# Fitting a nanobody to an XRE family regulator

The surface this nanobody covers combines helices, a short loop where a methionine sits between two glutamates, and a proline-rich tail. It belongs to an XRE family transcriptional regulator from Alphaproteobacteria. All structures and binding effects here are computed, so read them as predictions rather than measurements.

Target sequence: MEIREIFAHNLRAARQARGLSQEELAHRADIDRTYISSLERRVYGASIDVVDRLASVLEMEASDLLKRPTVGNRLPSAEPPKPDK

Starting nanobody: QVQLVESGGGLVQAGGSLRLSCAASGFTTDPIQMNWFRRAPGKEREFVAAITRSGGRTFYTDSVQGRFTISRDHAKNTVSLQMNSLRPEDTAVYYCAALSRVYGSFYFYWGQGTRVTVSA

Predicted structure:
């Protein structure tokens, strides 16, 4: 998994975990929505500054957006509850 | 089985202090961040504070900046919210939340909440 692919995956996953649309994330980060969409589709690479700005908006370390996702068939015993809405 | 259990809520006079605690258990890996949210009567739940896994970054909503301090104890796997200079508008149910990576995705786990009432 290449770094642009890792970042796109983590960005989308973190945004969705907060229930944010691409538009809402873009607004909070002061970034164009089309650019957010392009990052999540792996069309563009993000600068280090953009990665850190998005991490700050998502209340994360920049390193967490760049960390390779866990790969495998194991299912953790602590699955999160699904929201009722 | 993931559990988040809040404690430390209660009734306090304006200008007073309270310390909330959240005990986390059942995580296979440490959460990426621990958060406090609150819901005031008749309002939507709002973000209050967050601390990252390493403790290297903390975040606060503007209305609590300088009055509230989030911290974590890695040995006890707890996160705390020290609330000073409390105001009646801080009255709310306070929820602990944890963001964790699961299967390459991120999920929020929520506690049941602890009630804080600040009287004038």
């Amino acid at each position: 998994m290449e770094i642009r692919e890792i970042f796109a995956h983590n960005l989308r996953a973190a945004r969705q975990a907060r229930g944010l649309s691409q538009e809402e994330l873009a607004h909070r980060a002061d970034i164009d929505r089309t650019y957010i969409s392009s990052l999540e589709r792996r069309v563009y690479g993000a600068s280090i500054d953009v990665v850190d700005r998005l991490a700050s908006v998502l209340e994360m370390e920049a390193s967490d957006l760049l960390k390779r996702p866990t790969v495998g068939n194991r299912l953790p015993s602590a699955e999160p509850p699904k929201p009722d809405k | 089985q993931v559990q988040l259990v809040e404690s430390g809520g209660g009734l306090v006079q304006a200008g007073g202090s309270l310390r909330l605690s959240c005990a986390a258990s059942g995580f296979t890996t440490d959460p990426i961040q621990m958060n406090w949210f609150r819901r005031a009567p008749g309002k939507e739940r709002e973000f209050v504070a967050a601390i990252t896994r390493s403790g290297g970054r903390t975040f606060y909503t503007d209305s609590v900046q300088g009055r509230f301090t989030i911290s974590r104890d890695h040995a006890k796997n707890t996160v705390s919210l020290q609330m000073n200079s409390l105001r009646p508008e801080d009255t709310a149910v306070y929820y602990c939340a944890a963001l964790s990576r699961v299967y390459g995705s991120f999920y929020f786990y929520w506690g049941q909440g602890t009630r804080v009432t600040v009287s004038a």

Numbering is sequential along each chain, with no antibody scheme. Each step makes replacements in the template, the best binder so far, within its binding loops CDR1, CDR2 and CDR3.

## 1. Position 33

Problem: Gln33 in CDR1 hydrogen-bonds to the target's Arg18 and Glu59 backbone. Where does glutamine 33 to asparagine land relative to the template?

Solution: Above it in predicted binding, making this the new template. Asn33 keeps only the backbone bond, while binder Arg53 gains a salt bridge to target Glu61. The shorter amide may let CDR2 settle better.

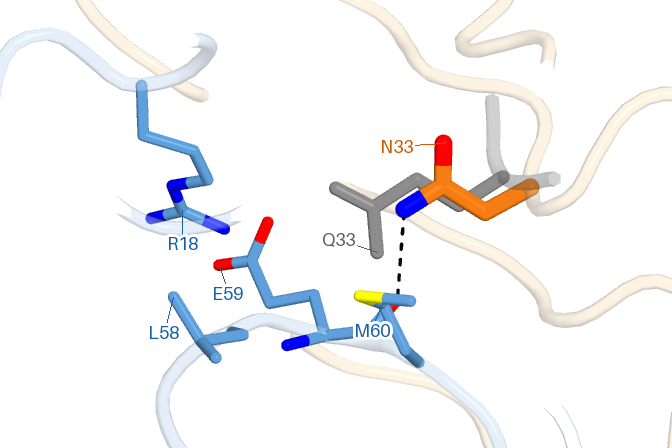
Glutamine 33 (gray) to asparagine (orange), with target Arg18, Glu59 and Met60 (blue). In every panel, a dashed line is a polar contact in that particular model; the text counts only contacts that most of the models share.

## 2. Positions 52 and 108

Problem: Thr52 in CDR2 touches target Met60 and Glu61; Phe108 in CDR3 rests on target Ala17 and Arg18. What happens to binding with threonine 52 to serine plus phenylalanine 108 to glutamate?

Solution: It is predicted to fall. Ser52 loses Met60, and Glu108 only grazes the helix. Either loss of nonpolar contact could be responsible.

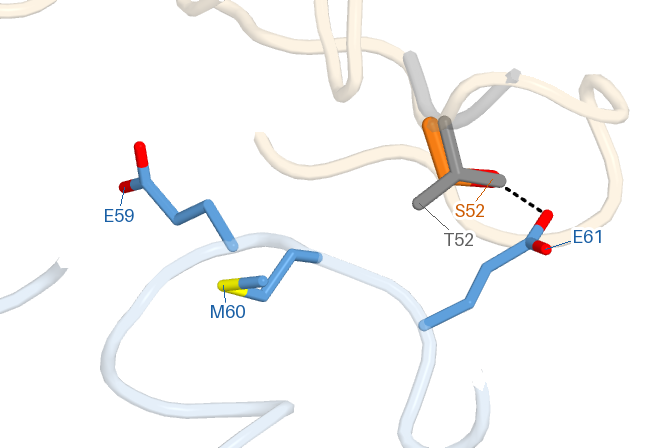
Threonine 52 to serine, beside target Met60 and Glu61.

## 3. Position 106

Problem: Phe106 in CDR3 nestles among target Asn10, Ala13, Ala14 and Met60. After phenylalanine 106 to tyrosine, how well does the nanobody bind?

Solution: Far less well, by prediction, and it cannot be placed reliably. This mostly nonpolar site probably lacks room for a hydroxyl.

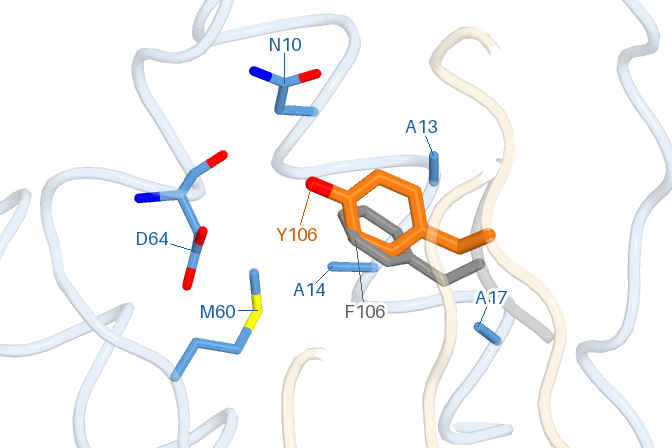
Phenylalanine 106 to tyrosine, among target Asn10, Ala13, Ala14 and Met60.

## 4. Positions 32 and 101

Problem: Ile32 in CDR1 contacts target Met60 and Asp64; Arg101 in CDR3 hydrogen-bonds to target Asn10 and the Asp64 backbone. Does isoleucine 32 to leucine plus arginine 101 to valine cost affinity?

Solution: Yes, predicted affinity drops. Leu32 loses Met60, and Val101 trades its hydrogen bonds for contact with target Pro69. Either could explain the decline.

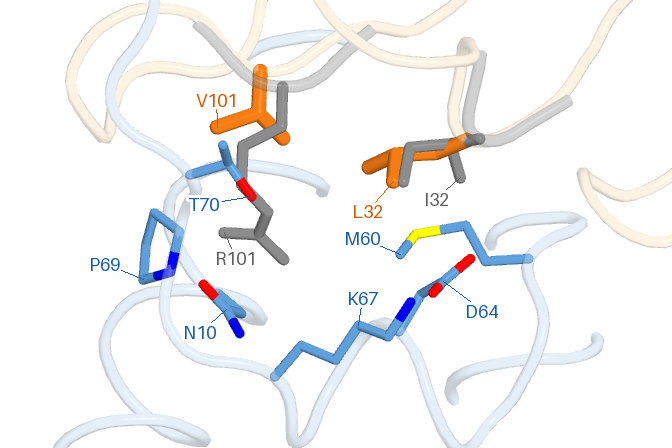
Arginine 101 to valine and isoleucine 32 to leucine, near target Asn10, Met60 and Asp64.

## 5. Position 103

Problem: Tyr103 in CDR3 lies against target Gly72 and Arg74. Is it correct that tyrosine 103 to glycine outperforms the template?

Solution: No, modelled binding is on par, and the template stays. Gly103 makes little contact, but binder Thr28 and Thr29 gain hydrogen bonds to target Asn73, perhaps compensating.

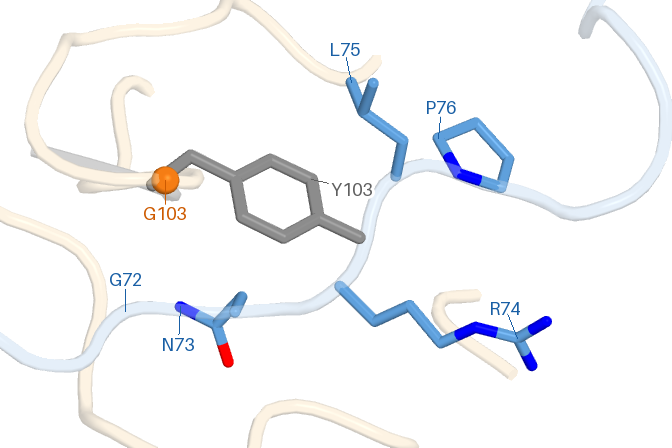
Tyrosine 103 to glycine, beside target Gly72, Asn73 and Arg74.

## 6. Position 107

Problem: Tyr107 in CDR3 leans on target Leu75. Does tyrosine 107 to tryptophan retain, exceed or fall short of the template's binding?

Solution: It retains predicted binding and is not adopted. The larger ring also reaches target Pro76, apparently to little benefit.

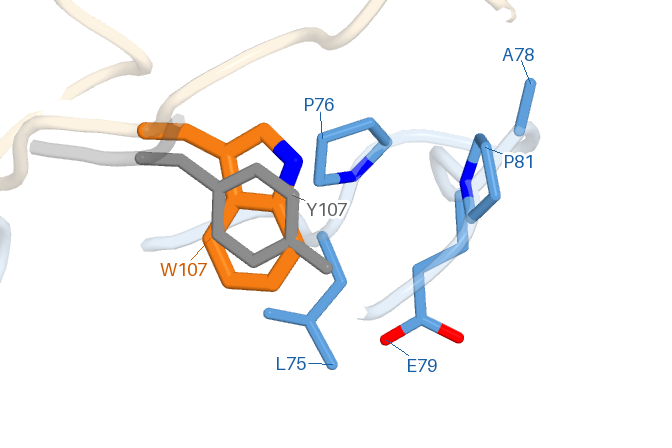
Tyrosine 107 to tryptophan, near target Leu75 and Pro76.

## 7. Position 59

Problem: The binder's Phe59, in CDR2, covers target Ser56 and Glu59. Where does phenylalanine 59 to tyrosine land?

Solution: Level with the template in computed binding, so phenylalanine stays. Tyrosine covers the same residues, suggesting that the ring does the work.

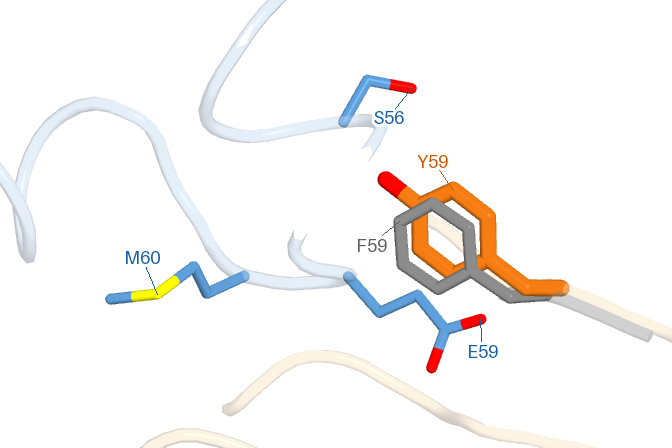
Phenylalanine 59 to tyrosine, by target Ser56 and Glu59.

## 8. Position 59

Problem: The same ring spans target Ser56 and Glu59. What happens to binding with phenylalanine 59 to isoleucine?

Solution: It is expected to fall sharply. Ile59 keeps Glu59 but loses Ser56. Being hydrophobic seems insufficient here without an aromatic ring's reach and flat face.

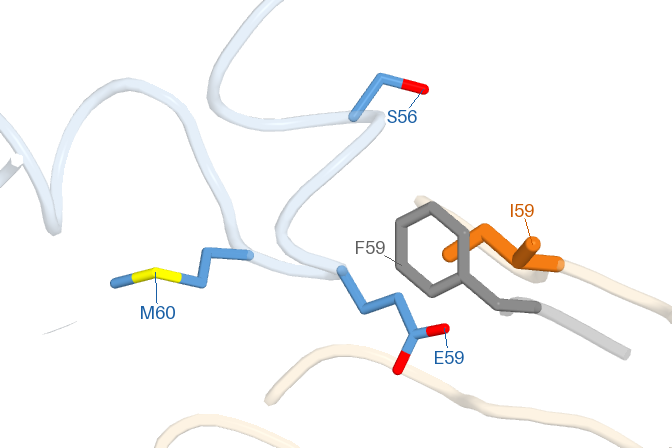
Phenylalanine 59 to isoleucine, by target Ser56 and Glu59.

## 9. Positions 32 and 103

Problem: Ile32 meets target Met60 and Asp64, and Tyr103 meets the target's tail. After isoleucine 32 to lysine and tyrosine 103 to serine, how well does the nanobody bind?

Solution: Much worse in the prediction, with no dependable pose. Since position 103 tolerates glycine, a charge beside Met60 is the likelier cause, though lysine is not tested alone.

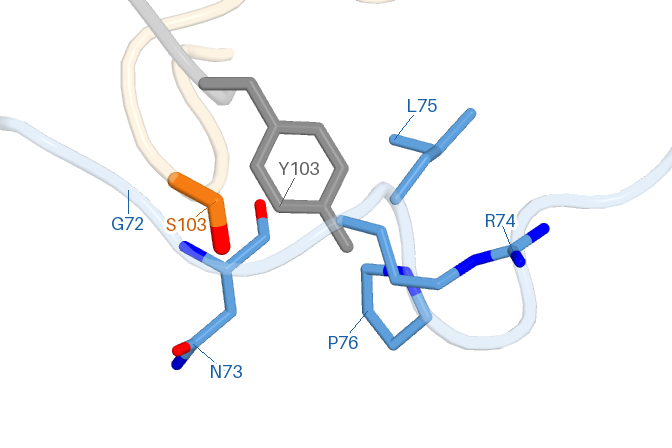
Tyrosine 103 to serine, overlaid on the earlier pose near target Gly72 and Arg74.

## 10. Position 32

Problem: Ile32 still sits against target Met60 and Asp64. Does isoleucine 32 to valine lose affinity?

Solution: No, it gains predicted affinity and becomes the template. Val32 touches the same residues, so the contacts do not explain the gain. A smaller branched side chain may simply fit more easily.

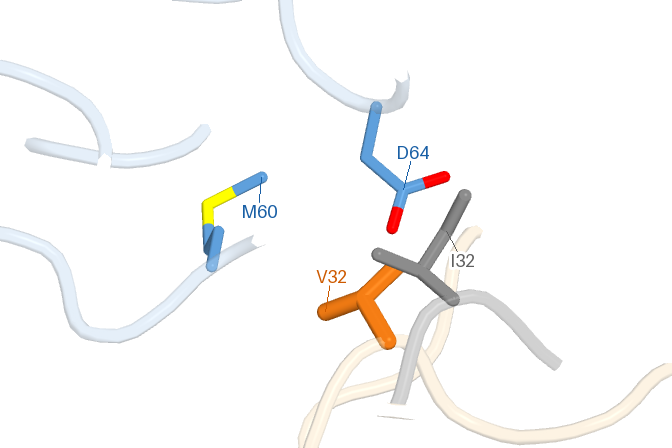
Isoleucine 32 to valine, beside target Met60 and Asp64.

## 11. Positions 32 and 101

Problem: Val32 contacts target Met60 and Asp64, while Arg101 bonds to target Asn10 and Asp64. Does valine 32 to isoleucine with arginine 101 to asparagine outperform the template?

Solution: No, it is predicted to underperform. Ile32 keeps its neighbors but reverses step 10. Asn101 makes a backbone bond to target Asn73, yet seems too short to reach arginine's partners.

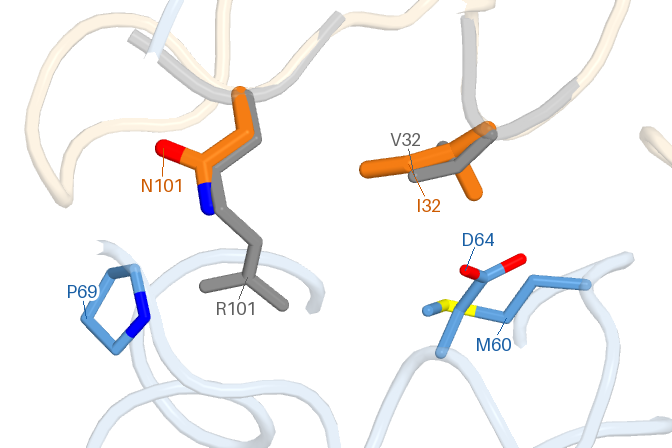
Arginine 101 to asparagine and valine 32 to isoleucine near target Met60, Asp64 and Pro69, with the old binder overlaid on the new pose.

## 12. Position 102

Problem: Val102 in CDR3 has no lasting target contact. Does valine 102 to lysine match, exceed or fall short of the template?

Solution: Its modelled binding falls short. Lysine finds no steady partner either, leaving the decline unexplained by contacts.

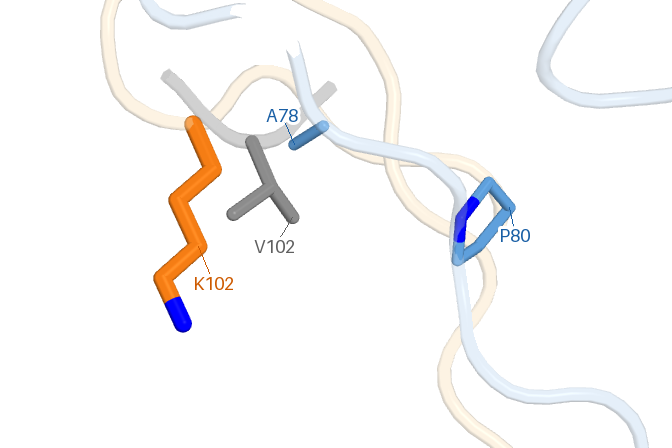
Valine 102 to lysine, with target Ala78 and Pro80.

## 13. Position 50

Problem: Ala50 in CDR2 tucks against target Glu59. Where does alanine 50 to asparagine land?

Solution: Below the template in predicted binding. Asn50 only brushes Glu59, and the binder's framework Phe47 loses that contact. The larger, polar side chain may disturb a close fit.

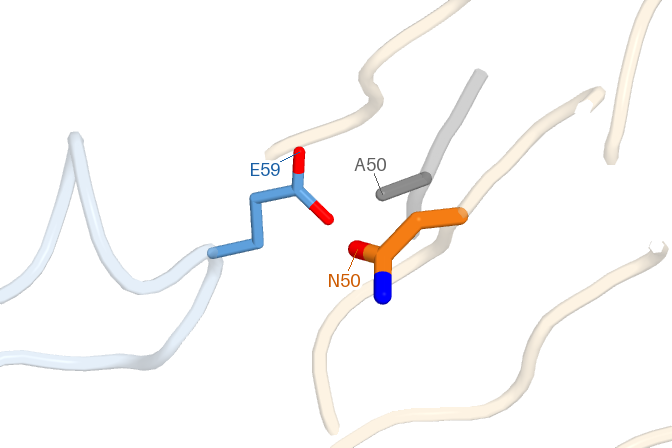
Alanine 50 to asparagine, beside target Glu59.

## 14. Positions 99 and 103

Problem: In CDR3, Leu99 touches target Met60, and Tyr103 now rests on target Leu75. What happens to binding with leucine 99 to phenylalanine plus tyrosine 103 to glycine?

Solution: It is predicted to rise, and both replacements enter the template. Phe99 spans target Ala14, Ala17, Arg18 and Met60, while Gly103 skims the tail. Glycine alone is neutral in step 5, which points to the ring's broader packing, although that template differs.

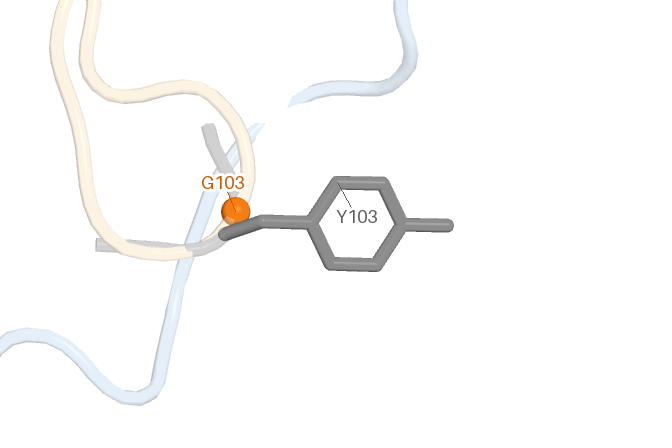
Tyrosine 103 to glycine, with the old binder overlaid on the new pose and no target residue close enough to draw.

## 15. Position 107

Problem: Tyr107 lies on target Leu75. After tyrosine 107 to isoleucine, how well does the nanobody bind?

Solution: About as well, by prediction, so the template stands. Ile107 holds no persistent contact, suggesting that this packing against the tail is dispensable.

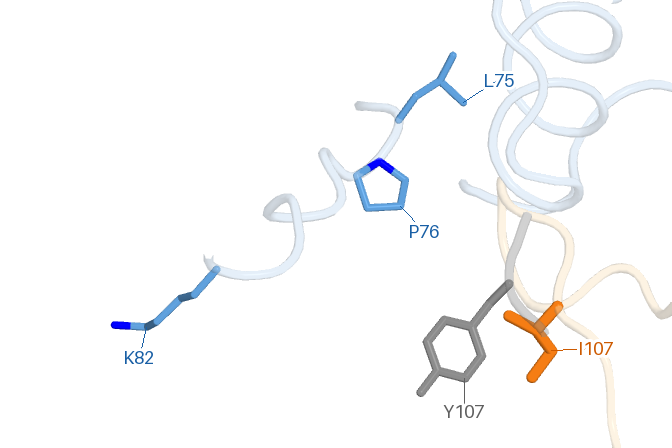
Tyrosine 107 to isoleucine, near target Leu75 and Pro76.

## 16. Position 108

Problem: Phe108 now only grazes target Ala17 and Arg18. Does phenylalanine 108 to serine lose affinity?

Solution: Yes, the predicted loss is large, and no trustworthy pose emerges. Such light contacts do not explain it. The ring may instead support the shape of CDR3.

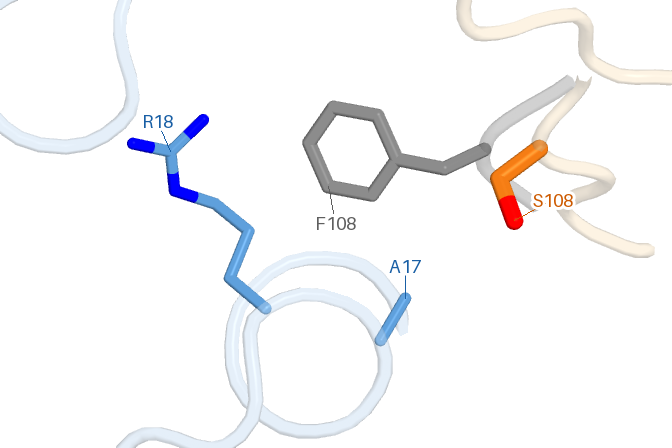
Phenylalanine 108 to serine, overlaid on the earlier pose by target Ala17 and Arg18.

## 17. Positions 59 and 99

Problem: Phe59 covers target Ser56 and Glu59; Phe99 spans target Ala14, Ala17, Arg18 and Met60. Does phenylalanine 59 to methionine with phenylalanine 99 to leucine beat the template?

Solution: No, computed binding is far weaker. Met59 keeps only Glu59, and Leu99 only Met60. Both missing rings plausibly contribute.

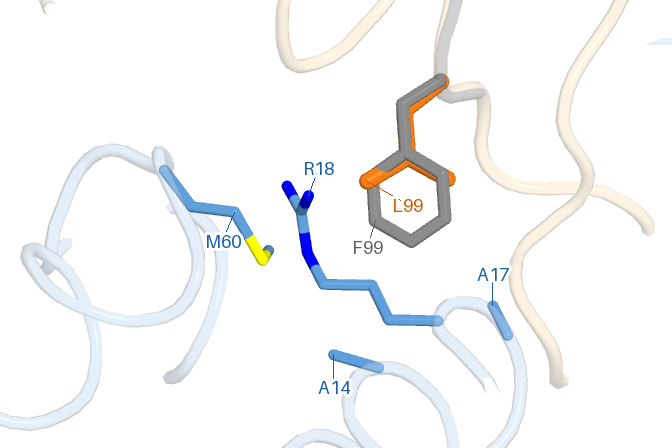
Phenylalanine 99 to leucine, among target Ala14, Ala17, Arg18 and Met60.

## 18. Position 101

Problem: Arg101 bonds to target Asn10 and Asp64 through its side chain, and to target Asn73 through its backbone. Does arginine 101 to threonine retain, exceed or fall short of the template's binding?

Solution: It is predicted to fall short. Only the Asn73 bonds survive, suggesting that arginine's long reach and hydrogen-bonding tip matter.

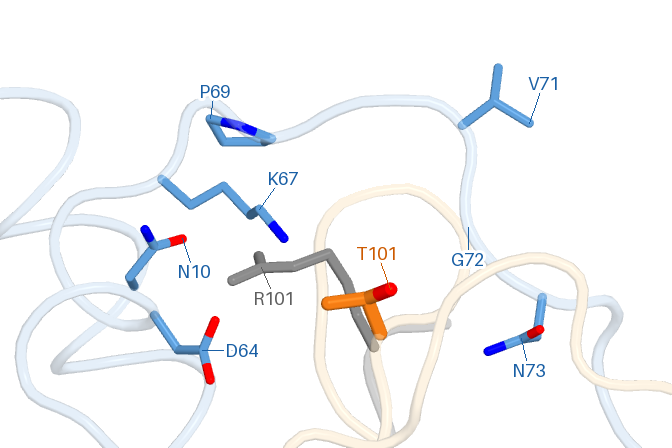
Arginine 101 to threonine, near target Asn10, Asp64 and Asn73.

## 19. Positions 55 and 101

Problem: Gly55 in CDR2 lightly touches target Glu61, while Arg101 bonds to target Asn10, Asp64 and Asn73. Where does glycine 55 to threonine plus arginine 101 to leucine land?

Solution: Far below the template in predicted binding. Leu101 loses arginine's hydrogen bonds. Thr55 bonds to Glu61, but binder Arg53 loses its salt bridge there and Ser54 a hydrogen bond. Either replacement could hurt.

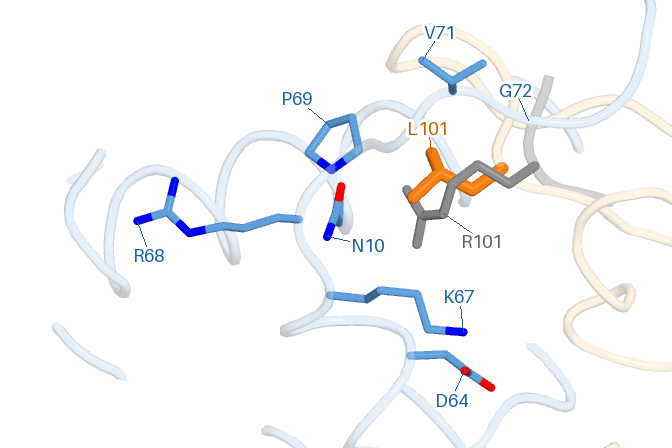
Arginine 101 to leucine, near target Asn10, Asp64 and Lys67.

## What this target wants

The best design comes from step 14 and is predicted to bind far better than the start. It carries isoleucine 32 to valine, glutamine 33 to asparagine, leucine 99 to phenylalanine and tyrosine 103 to glycine.

Final sequence: QVQLVESGGGLVQAGGSLRLSCAASGFTTDPVNMNWFRRAPGKEREFVAAITRSGGRTFYTDSVQGRFTISRDHAKNTVSLQMNSLRPEDTAVYYCAAFSRVGGSFYFYWGQGTRVTVSA

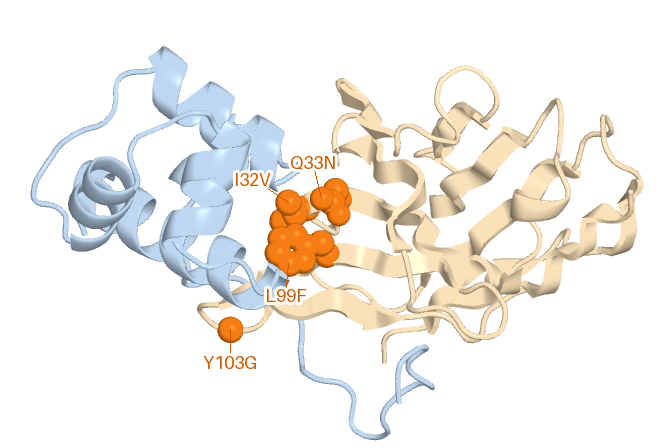
The final complex, with the target pale blue, the binder pale orange and changed side chains as orange spheres.

The predictions favor phenylalanines at binder positions 99 and 106 over the target's helical alanines and Met60, and an aromatic ring at 59 across target Ser56 and Glu59. Near the target's short loop, they prefer the binder's compact Val32, Asn33 and Ala50. Binder Arg101 supplies hydrogen bonds to target Asn10 and Asp64, while Arg53 and Arg57, never varied, pair with acidic target residues. Binder positions 103 and 107, near the tail, are more forgiving.

The predictions argue against a hydroxyl on ring 106, an aliphatic side chain at 59, a shorter one at 101, asparagine at 50 and lysine at 102. They also favor keeping the binder's Phe108, however little of the target it touches.